# Shaping a nanobody against a bacterial MalT-like TPR protein

The starting design is a 123-residue nanobody that sits against a mostly helical surface of a bacterial MalT-like TPR region domain-containing protein. The sequence used may be one domain of that protein.

Target: MARNNAERFYTPELYRLKGELLLQSNMVSTEEAEVCFRQALEIARKQQAKSLELRAALSVARLWQLQGKQEAARQILVATYRWFTEGFATLDLQDARALLEVLQ

Starting nanobody: QVQLQESGGGLVQAGGSLRLSCAASGQTDGVFIMGWFRQAPGKEREFVALIMLIDDFTYYADSVQGRFTISRDNAETTVYLQMNSLKPEDTAVYYCAALEEPGGIAEEAWDYWGQGTQVTVSS

The predicted pose of the binder on its target:
């Protein structure tokens, strides 16, 4: 359980980072990393933390793209991307748009 | 602000062991990840190990996997690096680091750094 408000707010990004570190390991399957990314996504959604949700969705979408699951990757990313009406100069939104263009 | 103080460095023969400690003080409530880096003479500082304070997940550089163990004291914000089967190439200044805003394991992502403790492994 989170020890303070700052820890609870950043919990989605902590799970996302854990997933990315697991992907860098040669000893761990991509399934464990995906579980971490999905945990990050679900927690960010419950917190209504749209920027953290987008970042988690990007991690899932990139993994699914590499697995050939292009439509699923597009759908999970679009579900979060469509909420934004500003901030499109940020790296996360630029990355999301670029990936969506590839996933058409 | 967070202050980090390392201890436990020294001279040890190859094959030996050392345990480093890092005590964190100040506004530690927002620290989510603590870890160790090291810098050998003439080289860039490199990642060694980290521990995520939310669930005690640990992650190691390939060069130390199986020989080093990072752990923490639940009662205090203190992190340890147990270094076993030491080799001359482990000779370096070891730095404790702490991370409030998660952003990866690259050196530039970490918010706070200790002053370093020298570990020298003789052959």
């Amino acid at each position: 359980m989170a020890r303070n408000n700052a820890e609870r707010f950043y919990t989605p990004e902590l799970y996302r980072l854990k997933g990315e570190l697991l992907l860098q390991s040669n000893m761990v399957s991509t399934e464990e990393a995906e579980v971490c990314f999905r945990q990050a996504l679900e927690i960010a959604r419950k917190q209504q933390a749209k920027s953290l949700e987008l970042r988690a969705a990007l991690s899932v979408a990139r993994l699914w793209q590499l697995q050939g699951k292009q439509e699923a990757a597009r759908q999970i990313l679009v579900a979060t991307y469509r909420w934004f009406t500003e901030g499109f100069a940020t790296l996360d939104l630029q990355d999301a748009r670029a990936l969506l263009e590839v996933l058409q | 602000q967070v202050q980090l103080q390392e201890s436990g460095g020294g001279l040890v023969q190859a094959g030996g062991s050392l345990r480093l400690s890092c005590a964190a003080s100040g506004q530690t409530d927002g620290v989510f990840i603590m870890g160790w880096f090291r810098q050998a003479p003439g080289k860039e500082r490199e990642f060694v190990a980290l521990i995520m304070l939310i669930d005690d997940f640990t992650y190691y550089a390939d060069s130390v996997q199986g020989r080093f163990t990072i752990s923490r004291d639940n009662a205090e914000t203190t992190v340890y690096l147990q270094m076993n089967s030491l080799k001359p190439e482990d000779t370096a200044v070891y730095y404790c680091a702490a991370l409030e805003e998660p952003g990866g394991i690259a050196e530039e992502a970490w918010d706070y750094w200790g002053q370093g403790t020298q570990v020298t492994v003789s052959s």

All structures and outcomes here are computed, and none is measured. Numbering is sequential along each chain and follows no antibody scheme. Target residues are labelled as such, and all others belong to the nanobody.

In CDR1, Phe32 and Ile33 rest on target Leu14. In CDR2, Leu50, Phe57 and Tyr59 gather around target Leu21, while Asp55 forms a salt bridge with target Lys18. In CDR3, Glu101 and Pro102 lie against target Tyr10. Each step mutates the baseline, meaning the best design so far, and is compared with it.

## 1. What does p.Gly30Ser + p.Gly103Arg do?

Result: The variant ranks higher and becomes the baseline. Gly30 in CDR1 only grazes target Asn4, and neither Ser30 nor Arg103 in CDR3 holds a steady contact. Replacing glycines may stiffen the loops, but the contacts do not explain the gain.

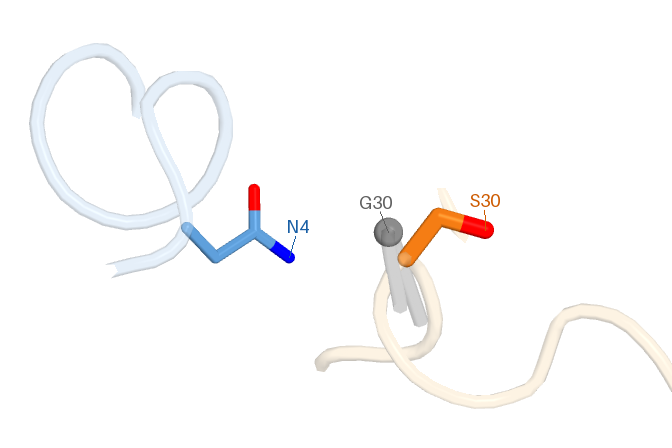
Close-up of p.Gly30Ser near target Asn4, with the old side chain gray, the new one orange and target residues blue. Dashes in these pictures mark polar contacts in a single prediction; some don't hold up in repeat predictions, and the text doesn't count them.

## 2. How does p.Ser30Lys + p.Leu50Arg + p.Tyr59Glu fare?

Result: Predicted affinity falls sharply, so the baseline stays. No reliable pose emerges. Position 30 has no steady partner, but Leu50 lightly touches target Leu21, and Tyr59 covers it while hydrogen-bonding to target Gln24. Placing charges around that hydrophobic leucine is a plausible cause.

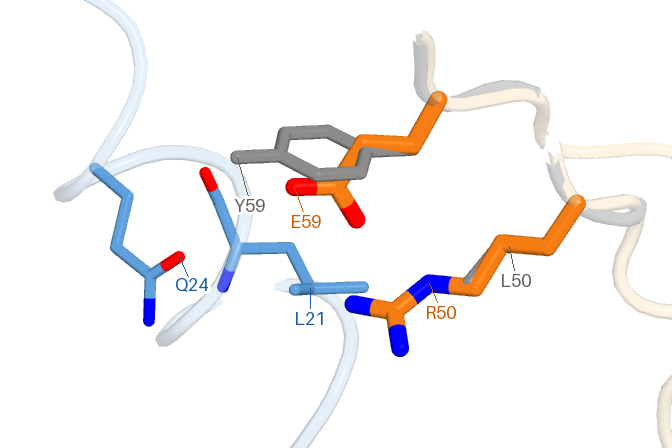
p.Tyr59Glu and p.Leu50Arg beside target Leu21 and Gln24, with the variant laid onto the earlier pose.

## 3. What happens with p.Phe32Glu?

Result: This single mutation outperforms the baseline in silico and is kept. Phe32 lies across target Ala6, Glu7, Tyr10 and Leu14. Glu32 still touches target Leu14 and forms a salt bridge with target Arg8. Meanwhile, the Asp29 backbone bonds to that arginine, and Ile54 gains target Asn5 and Tyr15. A polar side chain seems to suit this charged edge better than a ring.

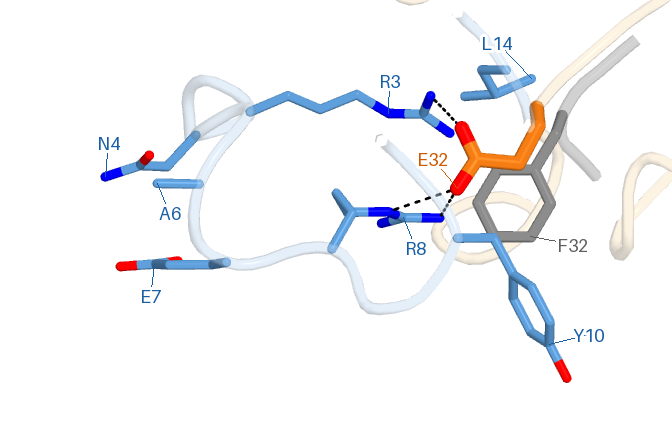
p.Phe32Glu among target residues including Glu7, Arg8, Tyr10 and Leu14.

## 4. What comes of p.Ile54Thr + p.Phe57Tyr + p.Glu101Trp?

Result: The trio ranks far lower and is dropped. Thr54 keeps target Leu14 but loses target Asn5 and Tyr15, while Tyr57 retains the phenylalanine's partners. Trp101 reaches target Phe9 but gives up the hydrogen bond to target Tyr10. Either loss could matter, as could the accompanying loosening of CDR1.

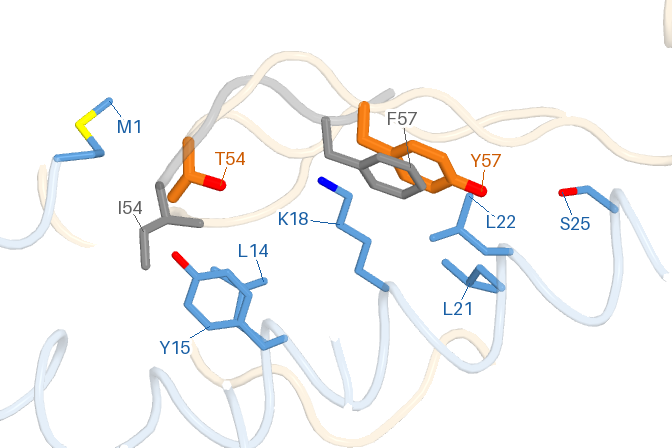
p.Phe57Tyr and p.Ile54Thr with target residues including Leu14, Tyr15, Lys18 and Leu21.

## 5. Where does p.Asp29Asn + p.Met52Leu + p.Asp111Asn lead?

Result: Predicted affinity rises, and the mutations are carried forward. Asn29 keeps the backbone bond to target Arg8 but not to target Arg3. Leu52 stays on target Lys18 and leaves target Leu17, while position 111 in CDR3 remains without a steady contact. Ile54 gains target Thr11, but Glu101 loses its hydrogen bond. These mixed changes give no clear explanation.

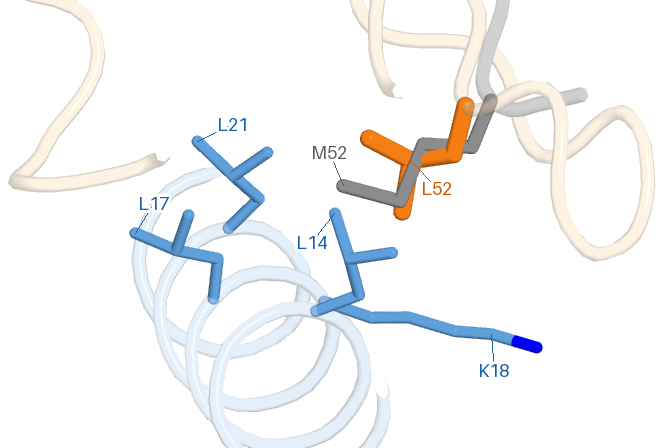
p.Met52Leu beside target Leu14, Leu17, Lys18 and Leu21.

## 6. What is the effect of p.Leu99Gln + p.Glu101Asp + p.Ala106Gly?

Result: The ranking hardly moves, and the baseline stands. Within CDR3, positions 99 and 106 have no steady partner before or after. The shorter Asp101 rests on target Tyr10 as the glutamate does.

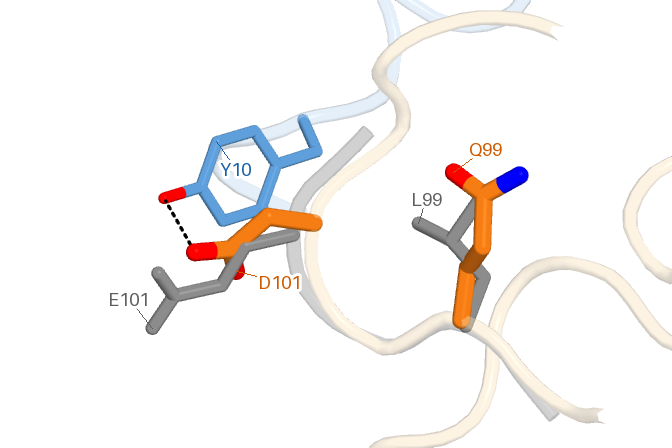
p.Glu101Asp and p.Leu99Gln with target Tyr10.

## 7. How does p.Ile33Leu + p.Tyr59Val compare?

Result: The pair underperforms heavily in silico and is discarded. Leu33 only brushes target Leu14, where isoleucine sits firmly. Val59 still touches target Leu21 but cannot hydrogen-bond to target Gln24. Leu50 also slips off target Leu21, and Ile54 off target Thr11, suggesting a looser fit overall.

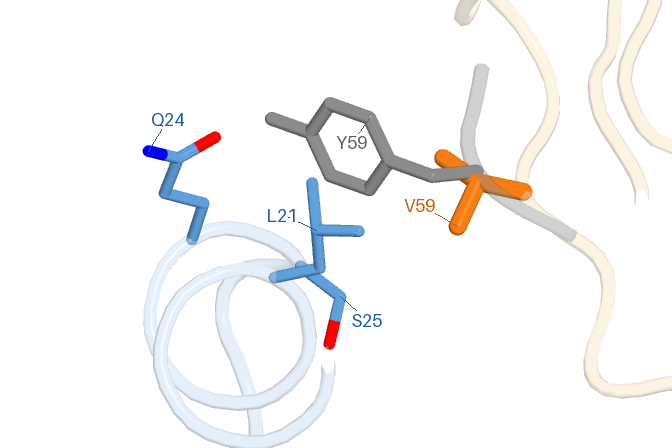
p.Tyr59Val near target Leu21, Gln24 and Ser25.

## 8. What follows from p.Val31Asp + p.Leu50Val + p.Leu53Lys?

Result: This set is expected to hurt considerably and is not kept. The pose shifts, and position 31 trades glancing contact with target Arg3 and Arg8 for packing on target Tyr10 and Leu14, with a bond to the tyrosine's backbone. The smaller Val50 scarcely reaches target Leu21. Lys53 loses the backbone bond to target Arg3, perhaps through charge repulsion, and Asn29 releases target Arg8.

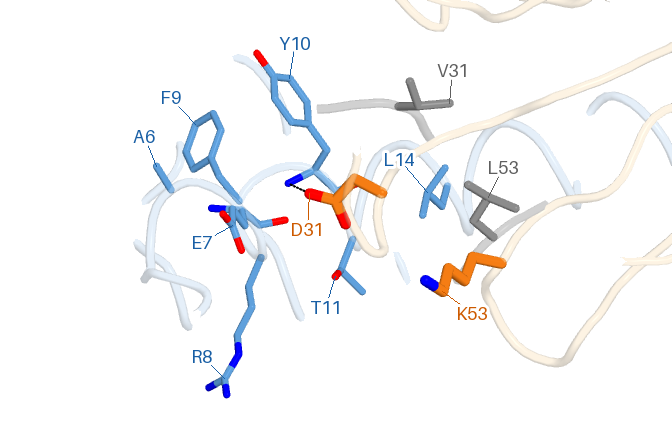
p.Val31Asp and p.Leu53Lys near target Arg8, Tyr10 and Leu14, with the old binder laid onto the new pose.

## 9. What does p.Thr28Tyr + p.Asn29Asp + p.Leu52Arg bring?

Result: The variant ranks much lower, leaving the baseline in place. It has no dependable pose. Thr28 in CDR1 only skims target Met1, and Asp29 is compatible with earlier baselines. Arg52 is the likeliest suspect, since it puts a positive charge where leucine lies against target Lys18.

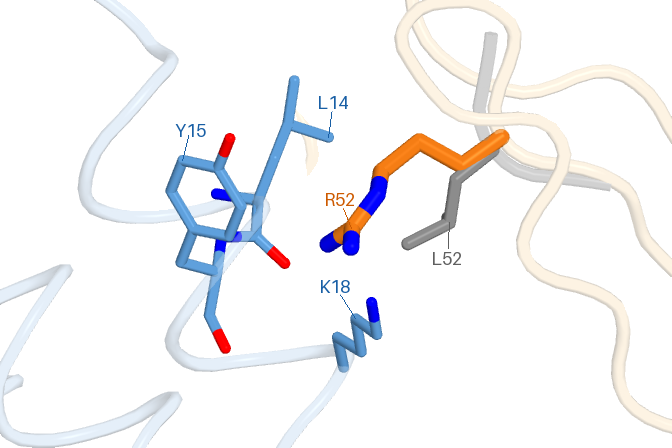
p.Leu52Arg near target Leu14, Tyr15 and Lys18, with the variant laid onto the earlier pose.

## 10. What about p.Leu99Gln + p.Glu101Asp?

Result: Predicted affinity is essentially unchanged, and the pair is set aside. Gln99 again finds no steady partner, while Asp101 adds a hydrogen bond to target Tyr10. The pose shifts, however, separating Asn29 from target Arg8 and Ile54 from target Asn5. The gain and losses may cancel.

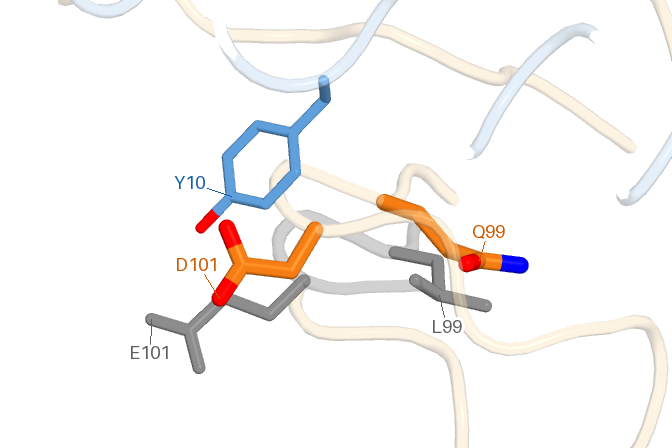
p.Glu101Asp and p.Leu99Gln shown with target Tyr10.

## 11. How does p.Ile33Val + p.Ile54Leu + p.Glu100Tyr perform?

Result: It ranks about level, so the baseline holds. Val33 eases off target Leu14. Leu54 loses target Thr11 but keeps target Asn5, Leu14 and Tyr15, so a similarly sized hydrophobic residue appears acceptable. Position 100 in CDR3 only grazes target Tyr10 either way, while Glu101 regains its hydrogen bond there.

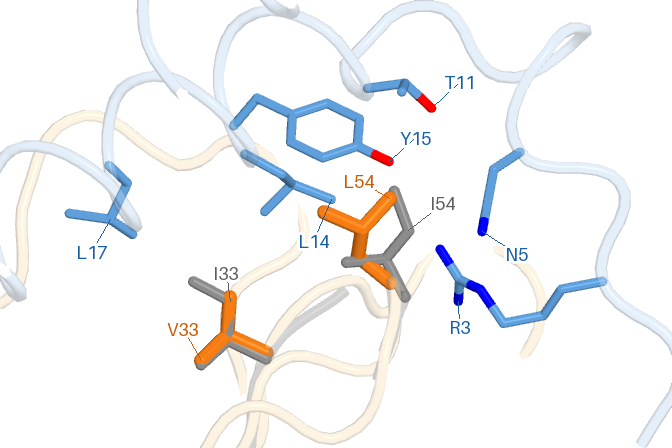
p.Ile54Leu and p.Ile33Val with target residues including Asn5, Thr11, Leu14 and Tyr15.

## 12. What changes with p.Tyr59Phe + p.Gly104Thr + p.Ile105Tyr?

Result: The set is expected neither to help nor to hurt, and is not adopted. Phe59 lies against target Leu21 and Gln24 without the hydrogen bond. Tyr105 in CDR3 supplies one to target Gln24 and sits more firmly on target Leu21 than isoleucine does, possibly compensating. Position 104 stays marginal at target Leu17. Arg103 gains contacts, including a salt bridge to target Asp92, without a net benefit.

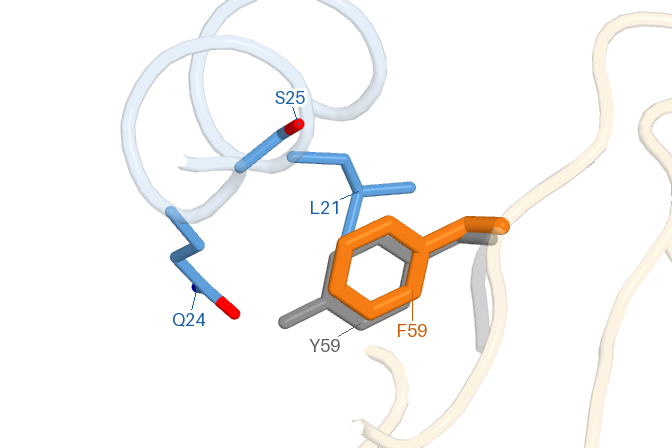
p.Tyr59Phe near target Leu21, Gln24 and Ser25.

## 13. What does p.Val31Ile do?

Result: It matches the baseline in silico and is not retained. Both side chains merely brush target Arg3 and Arg8, so the extra carbon apparently finds little to cover.

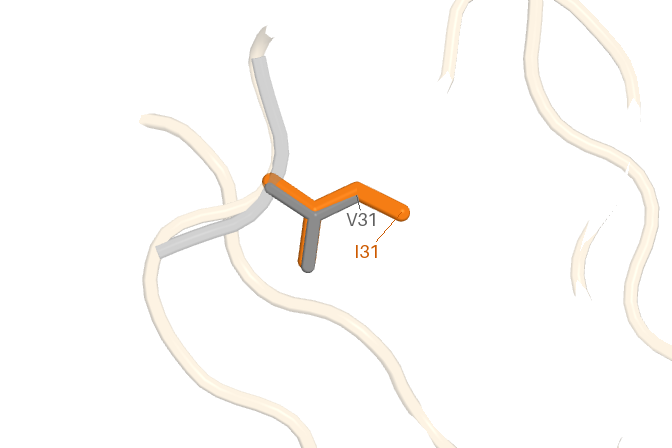
p.Val31Ile, with no target residue close enough to be drawn.

## 14. How does p.Leu53Gln + p.Tyr59Leu + p.Pro102Gly fare?

Result: Predicted affinity drops steeply, and the variant is discarded. No convincing pose remains. In the baseline, Leu53 bonds through its backbone to target Arg3, Tyr59 spans target Leu21 and Gln24, and Pro102 nestles among target Tyr10, Glu13, Leu14 and Leu17. Glycine removes proline's packing surface and rigidity, though the other mutations may share responsibility.

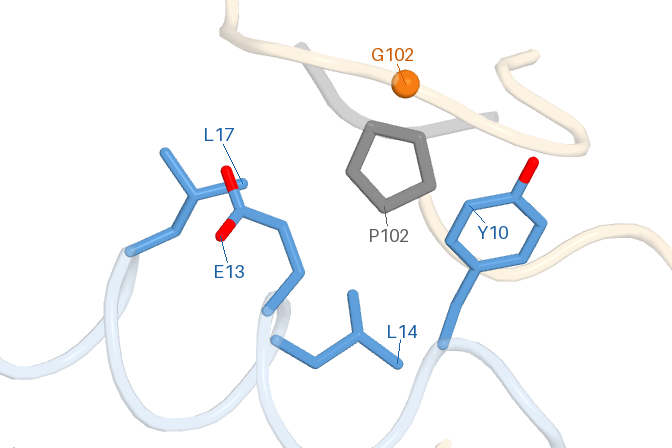
p.Pro102Gly among target Tyr10, Glu13, Leu14 and Leu17, with the variant laid onto the earlier pose.

## 15. What comes of p.Val31Ile + p.Glu101Asp + p.Gly104Ser?

Result: The combination ranks higher and becomes the baseline. Ile31 stays peripheral, and Ser104 gives up a faint touch on target Leu17. Asp101 and Arg103 now hydrogen-bond to target Tyr10, and Glu32 packs against it. Ile31 and Asp101 each appear in earlier neutral variants, so Ser104 or the combination may be reshaping CDR3 around that tyrosine.

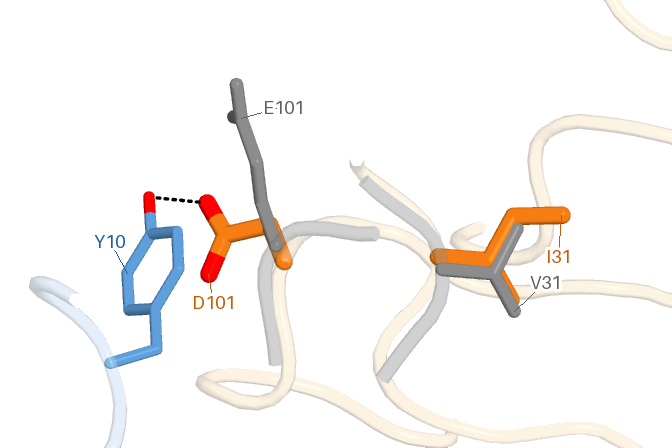
p.Glu101Asp and p.Val31Ile with target Tyr10.

## 16. What happens with p.Glu32Gln?

Result: Predicted affinity holds about steady, and Glu32 stays. Glutamine forfeits the salt bridges to target Arg3 and Arg8 but keeps target Tyr10 and Leu14 and adds target Glu7. Asp101 and Arg103 lose their bonds to target Tyr10, while CDR1 forms new backbone bonds to target Arg3 and Asn4. The negative charge therefore seems dispensable.

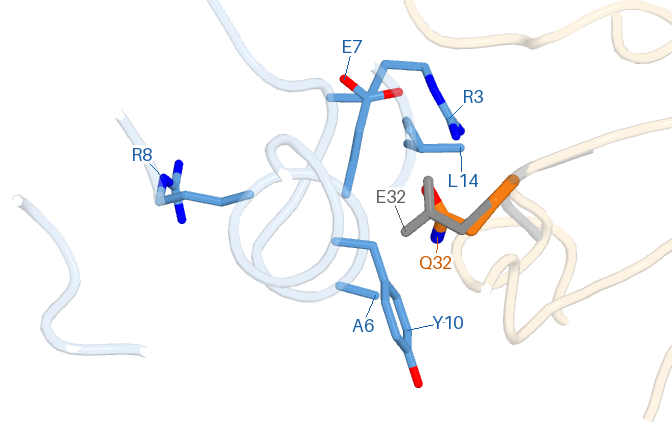
p.Glu32Gln among target residues including Arg3, Glu7, Arg8 and Tyr10.

## 17. How does p.Leu52Ile + p.Glu100Gly + p.Arg103Lys compare?

Result: It underperforms by a wide margin in silico and is dropped. Ile52 adds target Leu14 to its contact with target Lys18, and position 100 remains marginal. Arg103 bonds to target Tyr10 and spreads across target Glu13, Leu52 and Arg55, whereas Lys103 keeps only target Arg55, placing like charges together. Asp101 also loses its bond to target Tyr10. Arginine's flat, hydrogen-bonding tip may be what is missing.

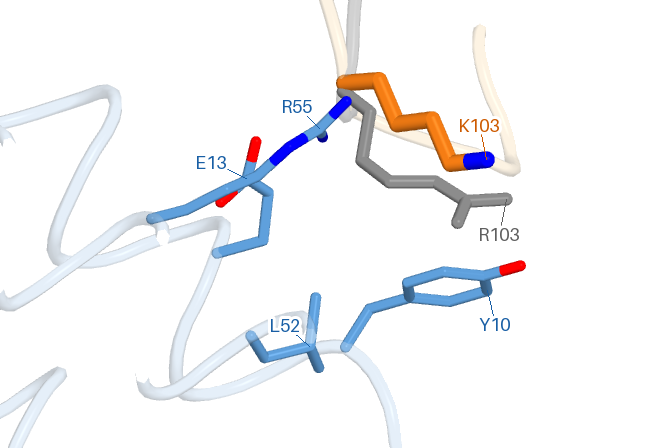
p.Arg103Lys with target Tyr10, Glu13, Leu52 and Arg55.

## 18. What is the effect of p.Leu50Phe + p.Tyr59Arg + p.Asp101Asn?

Result: These mutations are expected to hurt badly, and the baseline stays. Phe50 remains on target Leu21. Arg59 bonds to target Gln24 and the backbone of target Leu21 but no longer covers that leucine. Asn101 loses the hydrogen bond to target Tyr10, and Glu32 and Pro102 pull away from it. Both patches appear weakened.

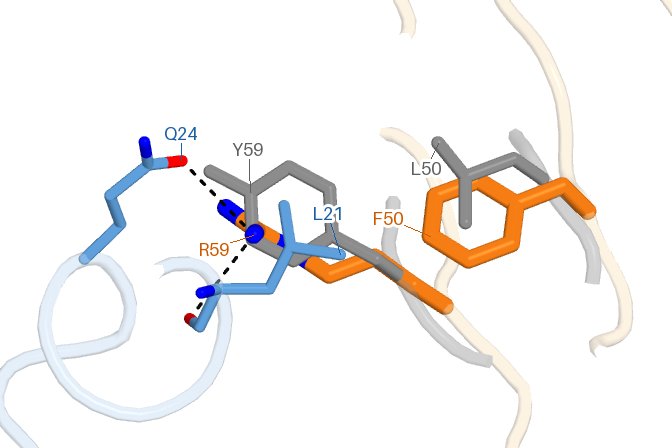
p.Tyr59Arg and p.Leu50Phe beside target Leu21 and Gln24.

## What does this target want from a binder?

The best design comes from step 15 and also carries the mutations of steps 1, 3 and 5. It ranks far higher than the start, with a confidently predicted interface.

Final nanobody: QVQLQESGGGLVQAGGSLRLSCAASGQTNSIEIMGWFRQAPGKEREFVALILLIDDFTYYADSVQGRFTISRDNAETTVYLQMNSLKPEDTAVYYCAALEDPRSIAEEAWNYWGQGTQVTVSS

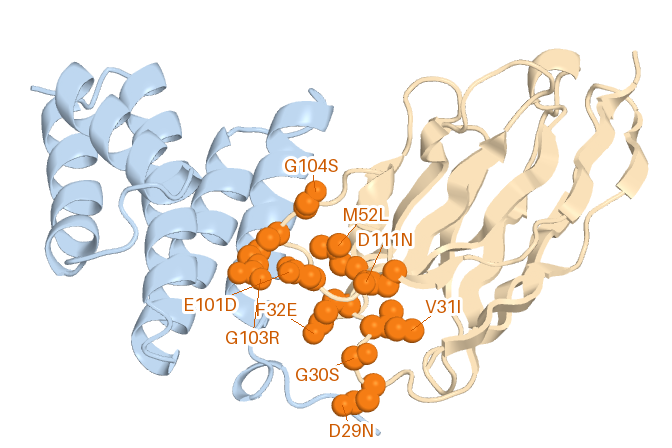
The whole final complex, with the target pale blue, the binder pale orange and side chains that differ from the start as orange spheres.

The predictions favor hydrophobic cover along target Leu14, Tyr15, Lys18 and Leu21, supplied by Ile33, Leu50, Leu52, Phe57 and isoleucine or leucine at 54. Asp55 adds a salt bridge to target Lys18. Position 59 appears to need an aromatic ring, since every variant without one ranks far lower.

Around target Tyr10, the predictions favor an acidic residue at 101, proline at 102 and arginine at 103. Near target Arg3 and Arg8, they favor glutamate or glutamine at 32, with Asn29 and Leu53 providing backbone hydrogen bonds.

The changes to avoid, on the same computed evidence, are charges at 50, 52, 53 or 59, smaller side chains at 50 or 54, glycine at 102 and lysine at 103. Each occurs only alongside other mutations, so these cautions are inferences. Only position 32 has a gain traceable to a single mutation.